Scientist: A methionine sits on a helix of our target, an HTH GntR-type domain-containing protein, with arginines nearby.

The target sequence is MEWEPDVPRWKQVYAVVEGRIADGTYPPGSQLPGVLAIQSEFGIAQMTARRVLTELRTAGLAQMHPGVGTFVSELPAQPK

The starting minibinder is MSEEEIKRKLKNDAIQDMKDVIEFIKEYLEKLAKGEGDPKEAEIIIKDFVAAFKKAMEFMKKYPGDEEVYKNFRRFLEAFDIFIKKISQ

Structure prediction before any mutation:
């Protein structure tokens, strides 16, 4: 991945994962990659990967199931 | 890829890793002041610090004249010193 300077890396990874949710690569109710998988895919620090998942949860795009993982929220189908 | 492009990518990577750690330290210290510090997060921050430290040191050894990395490295070490002192209380 080519990084944009002066933009926090978590924001750039967040945008990629958000796009995968939006285009159906990660369907509603499916399990998102965990911290280590995100860290491995993007070559980022562990706190950065944790921040991506935290921000997805705060935005309502994901929900954490303790002891299981983080899952894409059950969102209504978009009309478009 | 040219030597200048390789240097620029390594430089930007090292600097951004250090800035990320500094930001997570700041956020952790805010949580700690509220009594909300999670020791697992502190452990992860330490691991991320070590990784960023190694990367910055490798860059500075290979390109010793680059002042921007040194400036960020000083700030990075200062932030970590504060962090360690606070989590040791």
């Amino acid at each position: 991945m080519e990084w944009e300077p002066d933009v926090p890396r978590w924001k750039q990874v967040y945008a990629v994962v958000e796009g995968r949710i939006a285009d159906g690569t990660y369907p509603p109710g499916s399990q998102l990659p965990g911290v280590l998988a995100i860290q491995s895919e993007f070559g980022i620090a562990q706190m950065t990967a944790r921040r991506v998942l935290t921000e997805l949860r705060t935005a309502g795009l994901a929900q954490m199931h303790p002891g299981v993982g983080t899952f894409v929220s059950e969102l209504p189908a978009q009309p478009k | 890829m040219s030597e200048e492009e390789i240097k620029r990518k390594l430089k930007n990577d090292a600097i951004q890793d250090m800035k990320d750690v500094i930001e997570f330290i700041k956020e952790y210290l805010e949580k700690l002041a509220k009594g909300e510090g999670d020791p697992k997060e502190a452990e992860i921050i330490i691991k991320d610090f070590v990784a960023a430290f190694k990367k910055a040191m490798e860059f500075m050894k290979k390109y010793p004249g680059d002042e921007e990395v040194y400036k960020n490295f000083r700030r990075f070490l200062e932030a970590f010193d504060i962090f360690i002192k606070k989590i040791s209380q």

Colleague: That is the target's Met47. Every structure and effect we discuss is computed by a prediction model, not measured.

Scientist: The binder's Ile45, on its second helix, grazes that methionine. Is Ile45 to Trp affinity-enhancing, reducing or neutral?

Colleague: Reducing, by prediction. The model cannot place this variant reliably; perhaps the indole is too bulky.

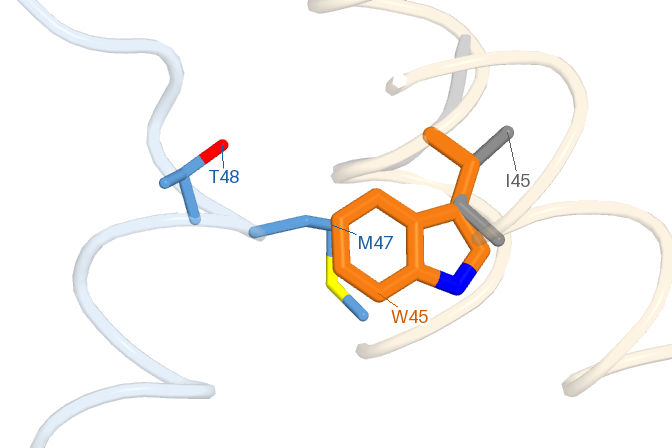
Ile45 to Trp, overlaid on the earlier pose near target Met47 and Thr48, with the old side chain gray, the new orange and target residues blue. In every panel, a dashed line is a polar contact in that particular model; the discussion ignores those that don't recur across predictions.

Scientist: The binder's Asp81, on the third helix, has no lasting target contact. How does Asp81 to Glu affect the favourability of binding?

Colleague: It is predicted to stay about level. The pose is uncertain, but the mutation keeps the charge and lies away from the interface.

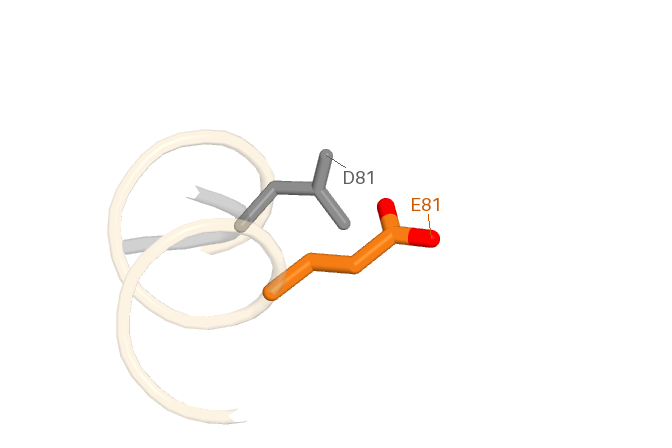
Asp81 to Glu, with no target residue close enough to draw.

Scientist: Gln16, on the binder's first helix, rests against target Arg9. Is Gln16 to Asn stronger, weaker or unchanged?

Colleague: Essentially unchanged in the prediction. No dependable pose shows what the shorter amide does.

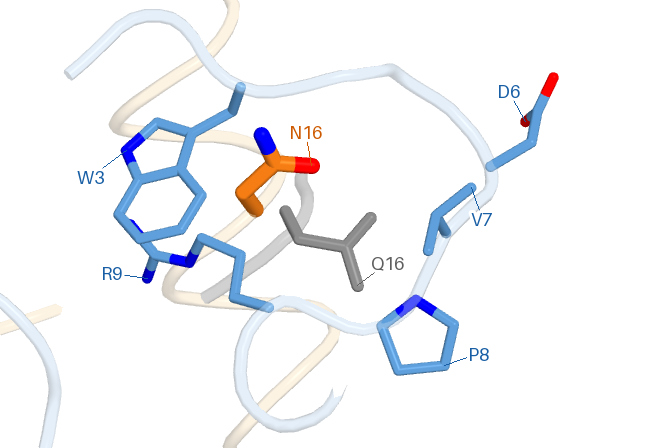
Gln16 to Asn near target Trp3, Pro8 and Arg9.

Scientist: On that helix, Phe24 lies against the target's Met47, Thr48 and Arg51. Is Phe24 to Leu likely to strengthen binding?

Colleague: No, it probably weakens it. The placement is unreliable, though leucine may cover less surface while offering nothing new.

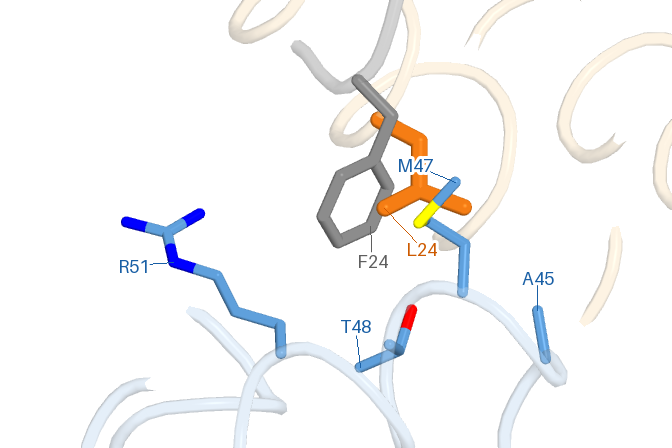
Phe24 to Leu beside target Met47, Thr48 and Arg51.

Scientist: Lys19, also on the first helix, makes no persistent target contact. Does Lys19 to Val make the binder less sticky?

Colleague: Yes, the model expects so, and finds no trustworthy pose. Contacts don't explain this result.

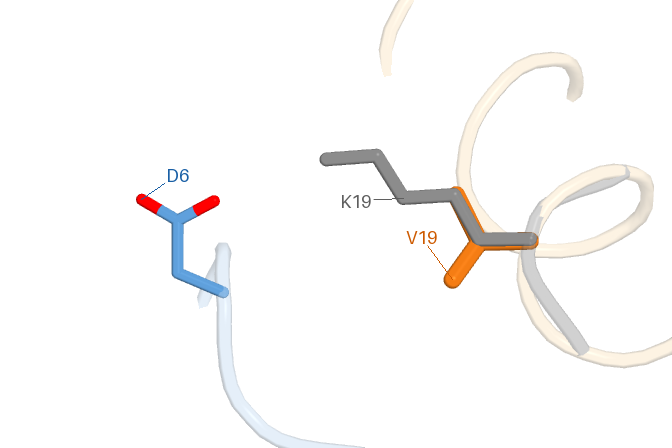
Lys19 to Val, overlaid on the earlier pose near target Asp6.

Scientist: Nearby, binder Asp17 forms a salt bridge with target Arg9. Is Asp17 to Phe beneficial?

Colleague: Yes, the predicted gain is large, and this variant becomes the incumbent. The ring settles against Ile44 and Ala45 in a target loop. Covering that nonpolar patch seems worth more than the salt bridge.

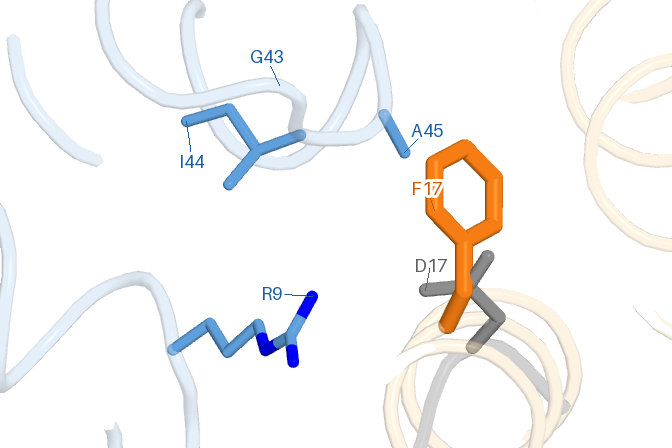
Asp17 to Phe near target Arg9, Ile44 and Ala45.

Scientist: With that ring on the loop, how would you categorise Phe17 to Glu?

Colleague: As affinity-reducing in the model, so Phe17 stays. Glutamate only brushes target Arg9. Binder Glu41 also loses its salt bridge to target Arg50, and binder Asp48 its packing on target Gln46. An acid apparently cannot replace the hydrophobic contact.

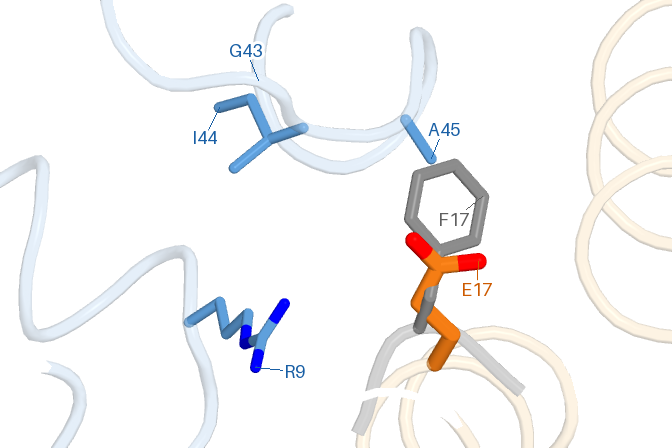
Phe17 to Glu near target Arg9, Ile44 and Ala45.

Scientist: The incumbent's Phe24 still covers target Met47, Thr48 and Arg51. What does Phe24 to Asn do to the favourability of binding?

Colleague: It rises sharply in the prediction, giving a new incumbent. Asparagine keeps touching Met47 and hydrogen-bonds to Thr48. Binder Asp20 now pairs with target Arg9, and packs against target Ala45 while bonding to its backbone. Binder Lys9 and Asp13 lose their salt bridges to target Glu2 and Arg9, respectively. A small polar group may let the helix seat better, with a hydrogen bond that leucine cannot make.

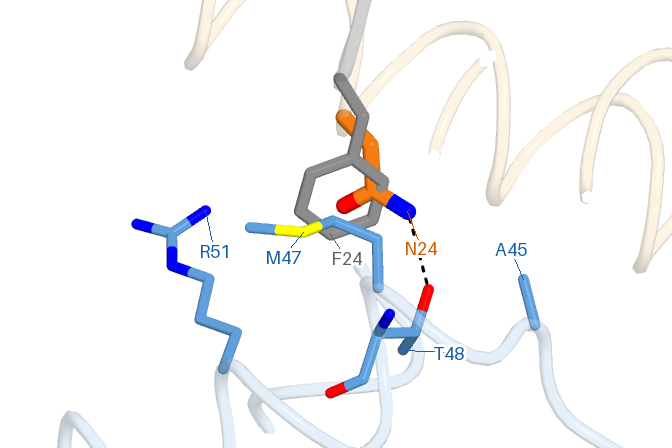
Phe24 to Asn beside target Ala45, Met47 and Thr48.

Scientist: Binder Lys19 now just reaches target Pro5. Is Lys19 to Leu stronger, weaker or the same?

Colleague: Much weaker, as modelled. Leucine skims target Arg9, while binder Asp20 and Ile45 lose their packing on target Ala45 and Met47. Valine fared poorly too, so the lysine's charge or polarity may matter indirectly.

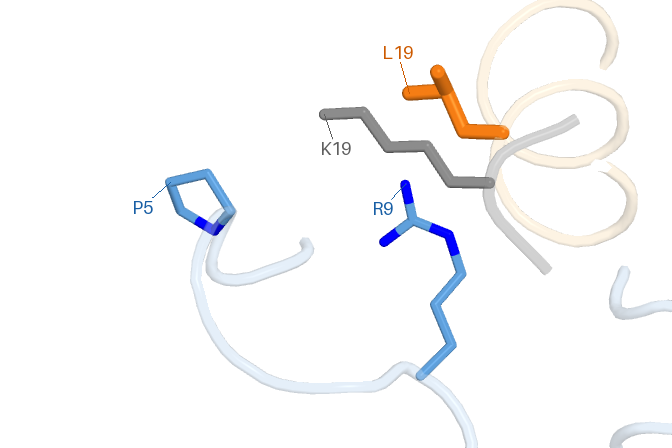
Lys19 to Leu near target Pro5 and Arg9.

Scientist: Binder Asp20 pairs with target Arg9, bonds to the Ala45 backbone and touches Ala45 and Thr48. Is Asp20 to Asn likely to strengthen binding?

Colleague: No, it probably weakens it greatly, and no reliable pose emerges. The shape hardly changes, which points to the missing negative charge.

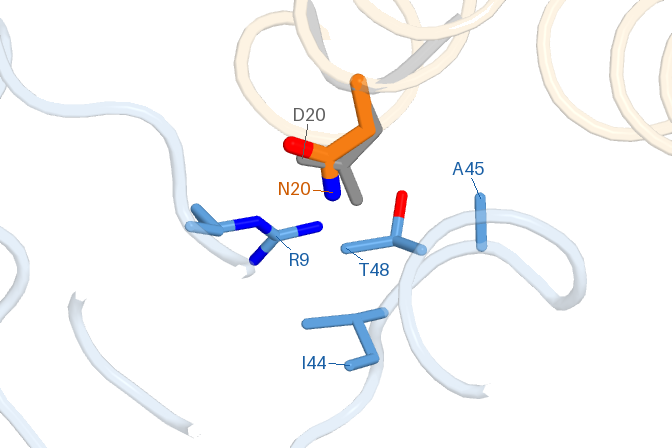
Asp20 to Asn, overlaid on the earlier pose near target Arg9, Ala45 and Thr48.

Scientist: Further along, binder Glu27 lies against target Arg51 and forms a salt bridge. With Glu27 to Gln, is the binder less sticky?

Colleague: Yes, predictions say so. Glutamine makes only glancing contact with Arg51, presumably because the charge held them together.

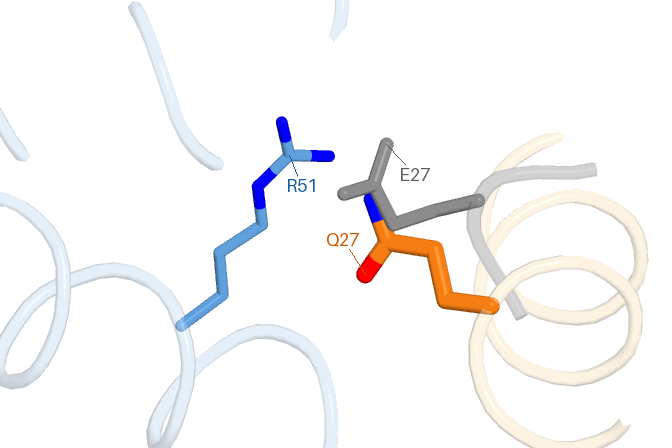
Glu27 to Gln beside target Arg51.

Scientist: Asp48, on the binder's second helix, touches target Ala45 and Gln46 and hydrogen-bonds to the backbone of Gln46 and Met47. Is Asp48 to Leu beneficial?

Colleague: No, it is predicted to be very detrimental, with no dependable pose. Aspartate probably caps the start of the target helix by accepting bonds from exposed backbone NH groups, which leucine cannot do.

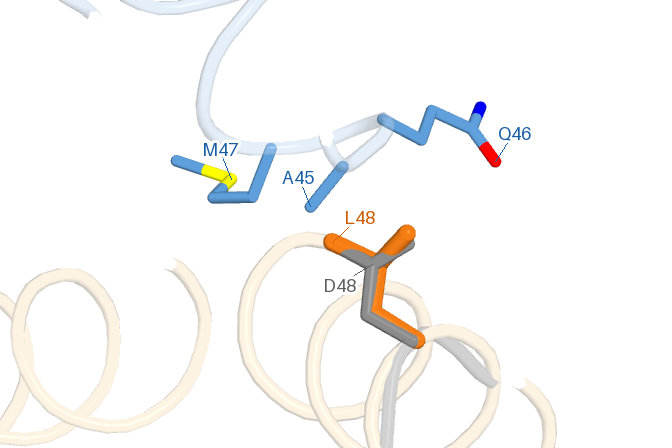
Asp48 to Leu, overlaid on the earlier pose near target Ala45, Gln46 and Met47.

Scientist: At that same backbone contact, which category fits Asp48 to Ser?

Colleague: Strongly affinity-reducing by prediction, again without a trustworthy placement. A hydroxyl can accept hydrogen bonds, but seemingly lacks the carboxylate's reach and charge.

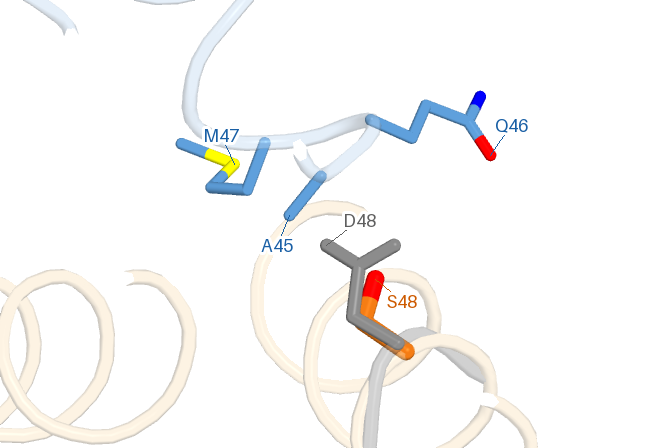
Asp48 to Ser, overlaid on the earlier pose near target Ala45, Gln46 and Met47.

Scientist: Binder Gln16 still leans on target Arg9. How does Gln16 to His affect the favourability of binding?

Colleague: It falls steeply in the model. Histidine touches target Trp3 and hydrogen-bonds to Arg9. Binder Asp20 gains packing on Arg9 and a bond to target Thr48, but loses its salt bridge and its packing on target Ala45. Binder Glu23 also leaves target Pro8. The new contacts apparently cost better ones.

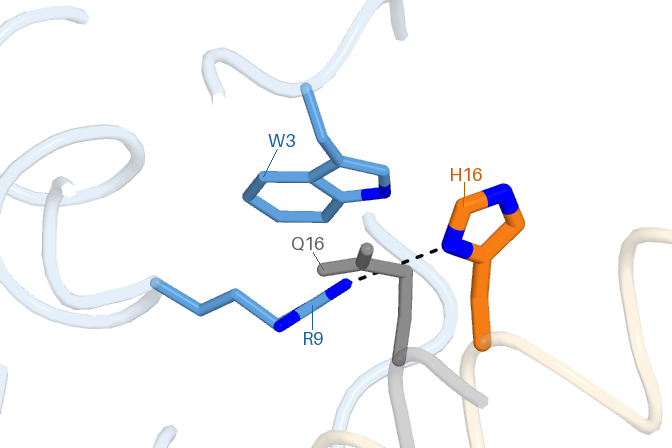
Gln16 to His near target Trp3 and Arg9.

Scientist: In the incumbent, Glu23 sits on the first helix against target Pro8. Is Glu23 to Asp stronger, weaker or unchanged?

Colleague: Far weaker, the model says. Asp23 takes the salt bridge with target Arg9, leaving binder Asp20 merely touching it and no longer packed on target Ala45. Binder Gln16 shifts to touch target Trp3 and hydrogen-bond to Arg9. The shorter acid may be diverting the arginine from its better partner.

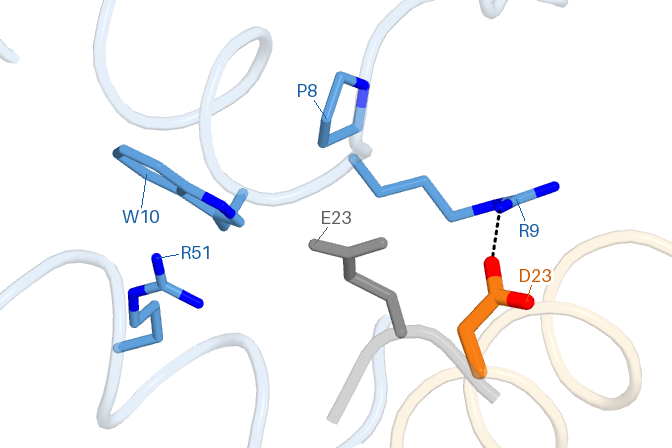
Glu23 to Asp near target Pro8, Arg9 and Arg51.

Scientist: Starting from the incumbent's Gln16 against target Arg9, is Gln16 to Tyr likely to strengthen binding?

Colleague: Yes, likely, and it becomes the incumbent. Tyrosine spans the target's Trp3, Pro5 and Arg9, while binder Asp20 keeps its salt bridge and adds packing on Arg9. Unlike histidine, the larger ring seems to add surface without disrupting that pair.

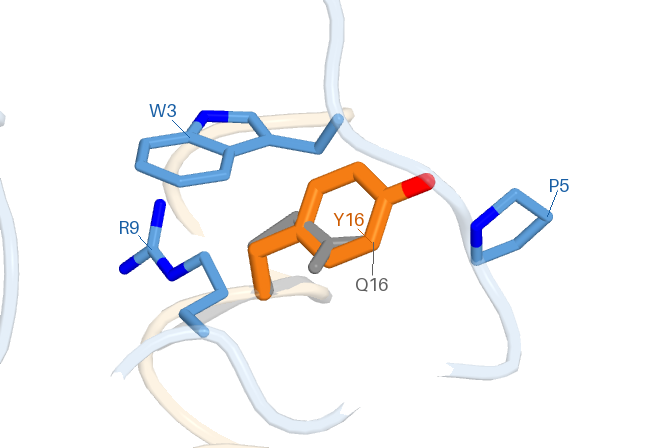
Gln16 to Tyr against target Trp3, Pro5 and Arg9.

Scientist: Which design is best overall?

Colleague: That one, carrying Asp17 to Phe, Phe24 to Asn and Gln16 to Tyr. It is predicted to bind far better than the start, with a confidently modelled interface.

Its sequence is MSEEEIKRKLKNDAIYFMKDVIENIKEYLEKLAKGEGDPKEAEIIIKDFVAAFKKAMEFMKKYPGDEEVYKNFRRFLEAFDIFIKKISQ

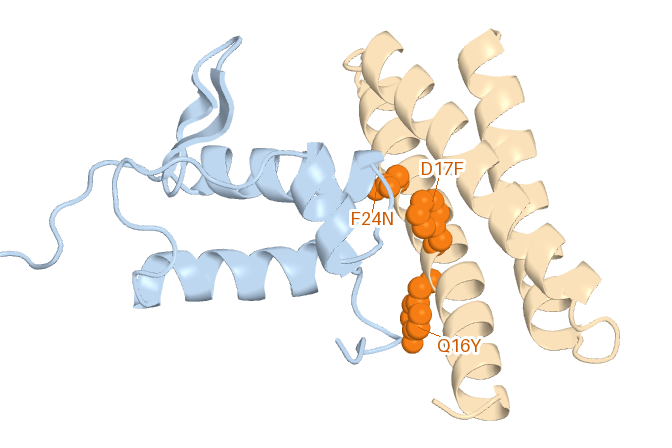
The final complex, with the target pale blue, the binder pale orange and mutated side chains as orange spheres.

Scientist: What does this target want from a binder?

Colleague: The predictions favour aromatic rings at binder positions 16 and 17: tyrosine against target Trp3, Pro5 and Arg9, and phenylalanine on target Ile44 and Ala45. Position 24 suits a small amide that bonds to target Thr48.

They also favour precisely placed acids on the binder: Asp20 for target Arg9, Glu23 and Glu27 for Arg51, and Asp48 for the backbone of Gln46 and Met47. Binder Glu41 pairs with target Arg50 and binder Ile44 and Ile45 pack on Met47, though positions 41 and 44 are untested.

They argue against removing the charge at binder positions 20, 27 or 48, shortening Glu23, or making Lys19 hydrophobic. They also disfavour histidine at 16, tryptophan at 45, and new contacts that pull the binder's Asp20 out of its salt bridge with the target's Arg9.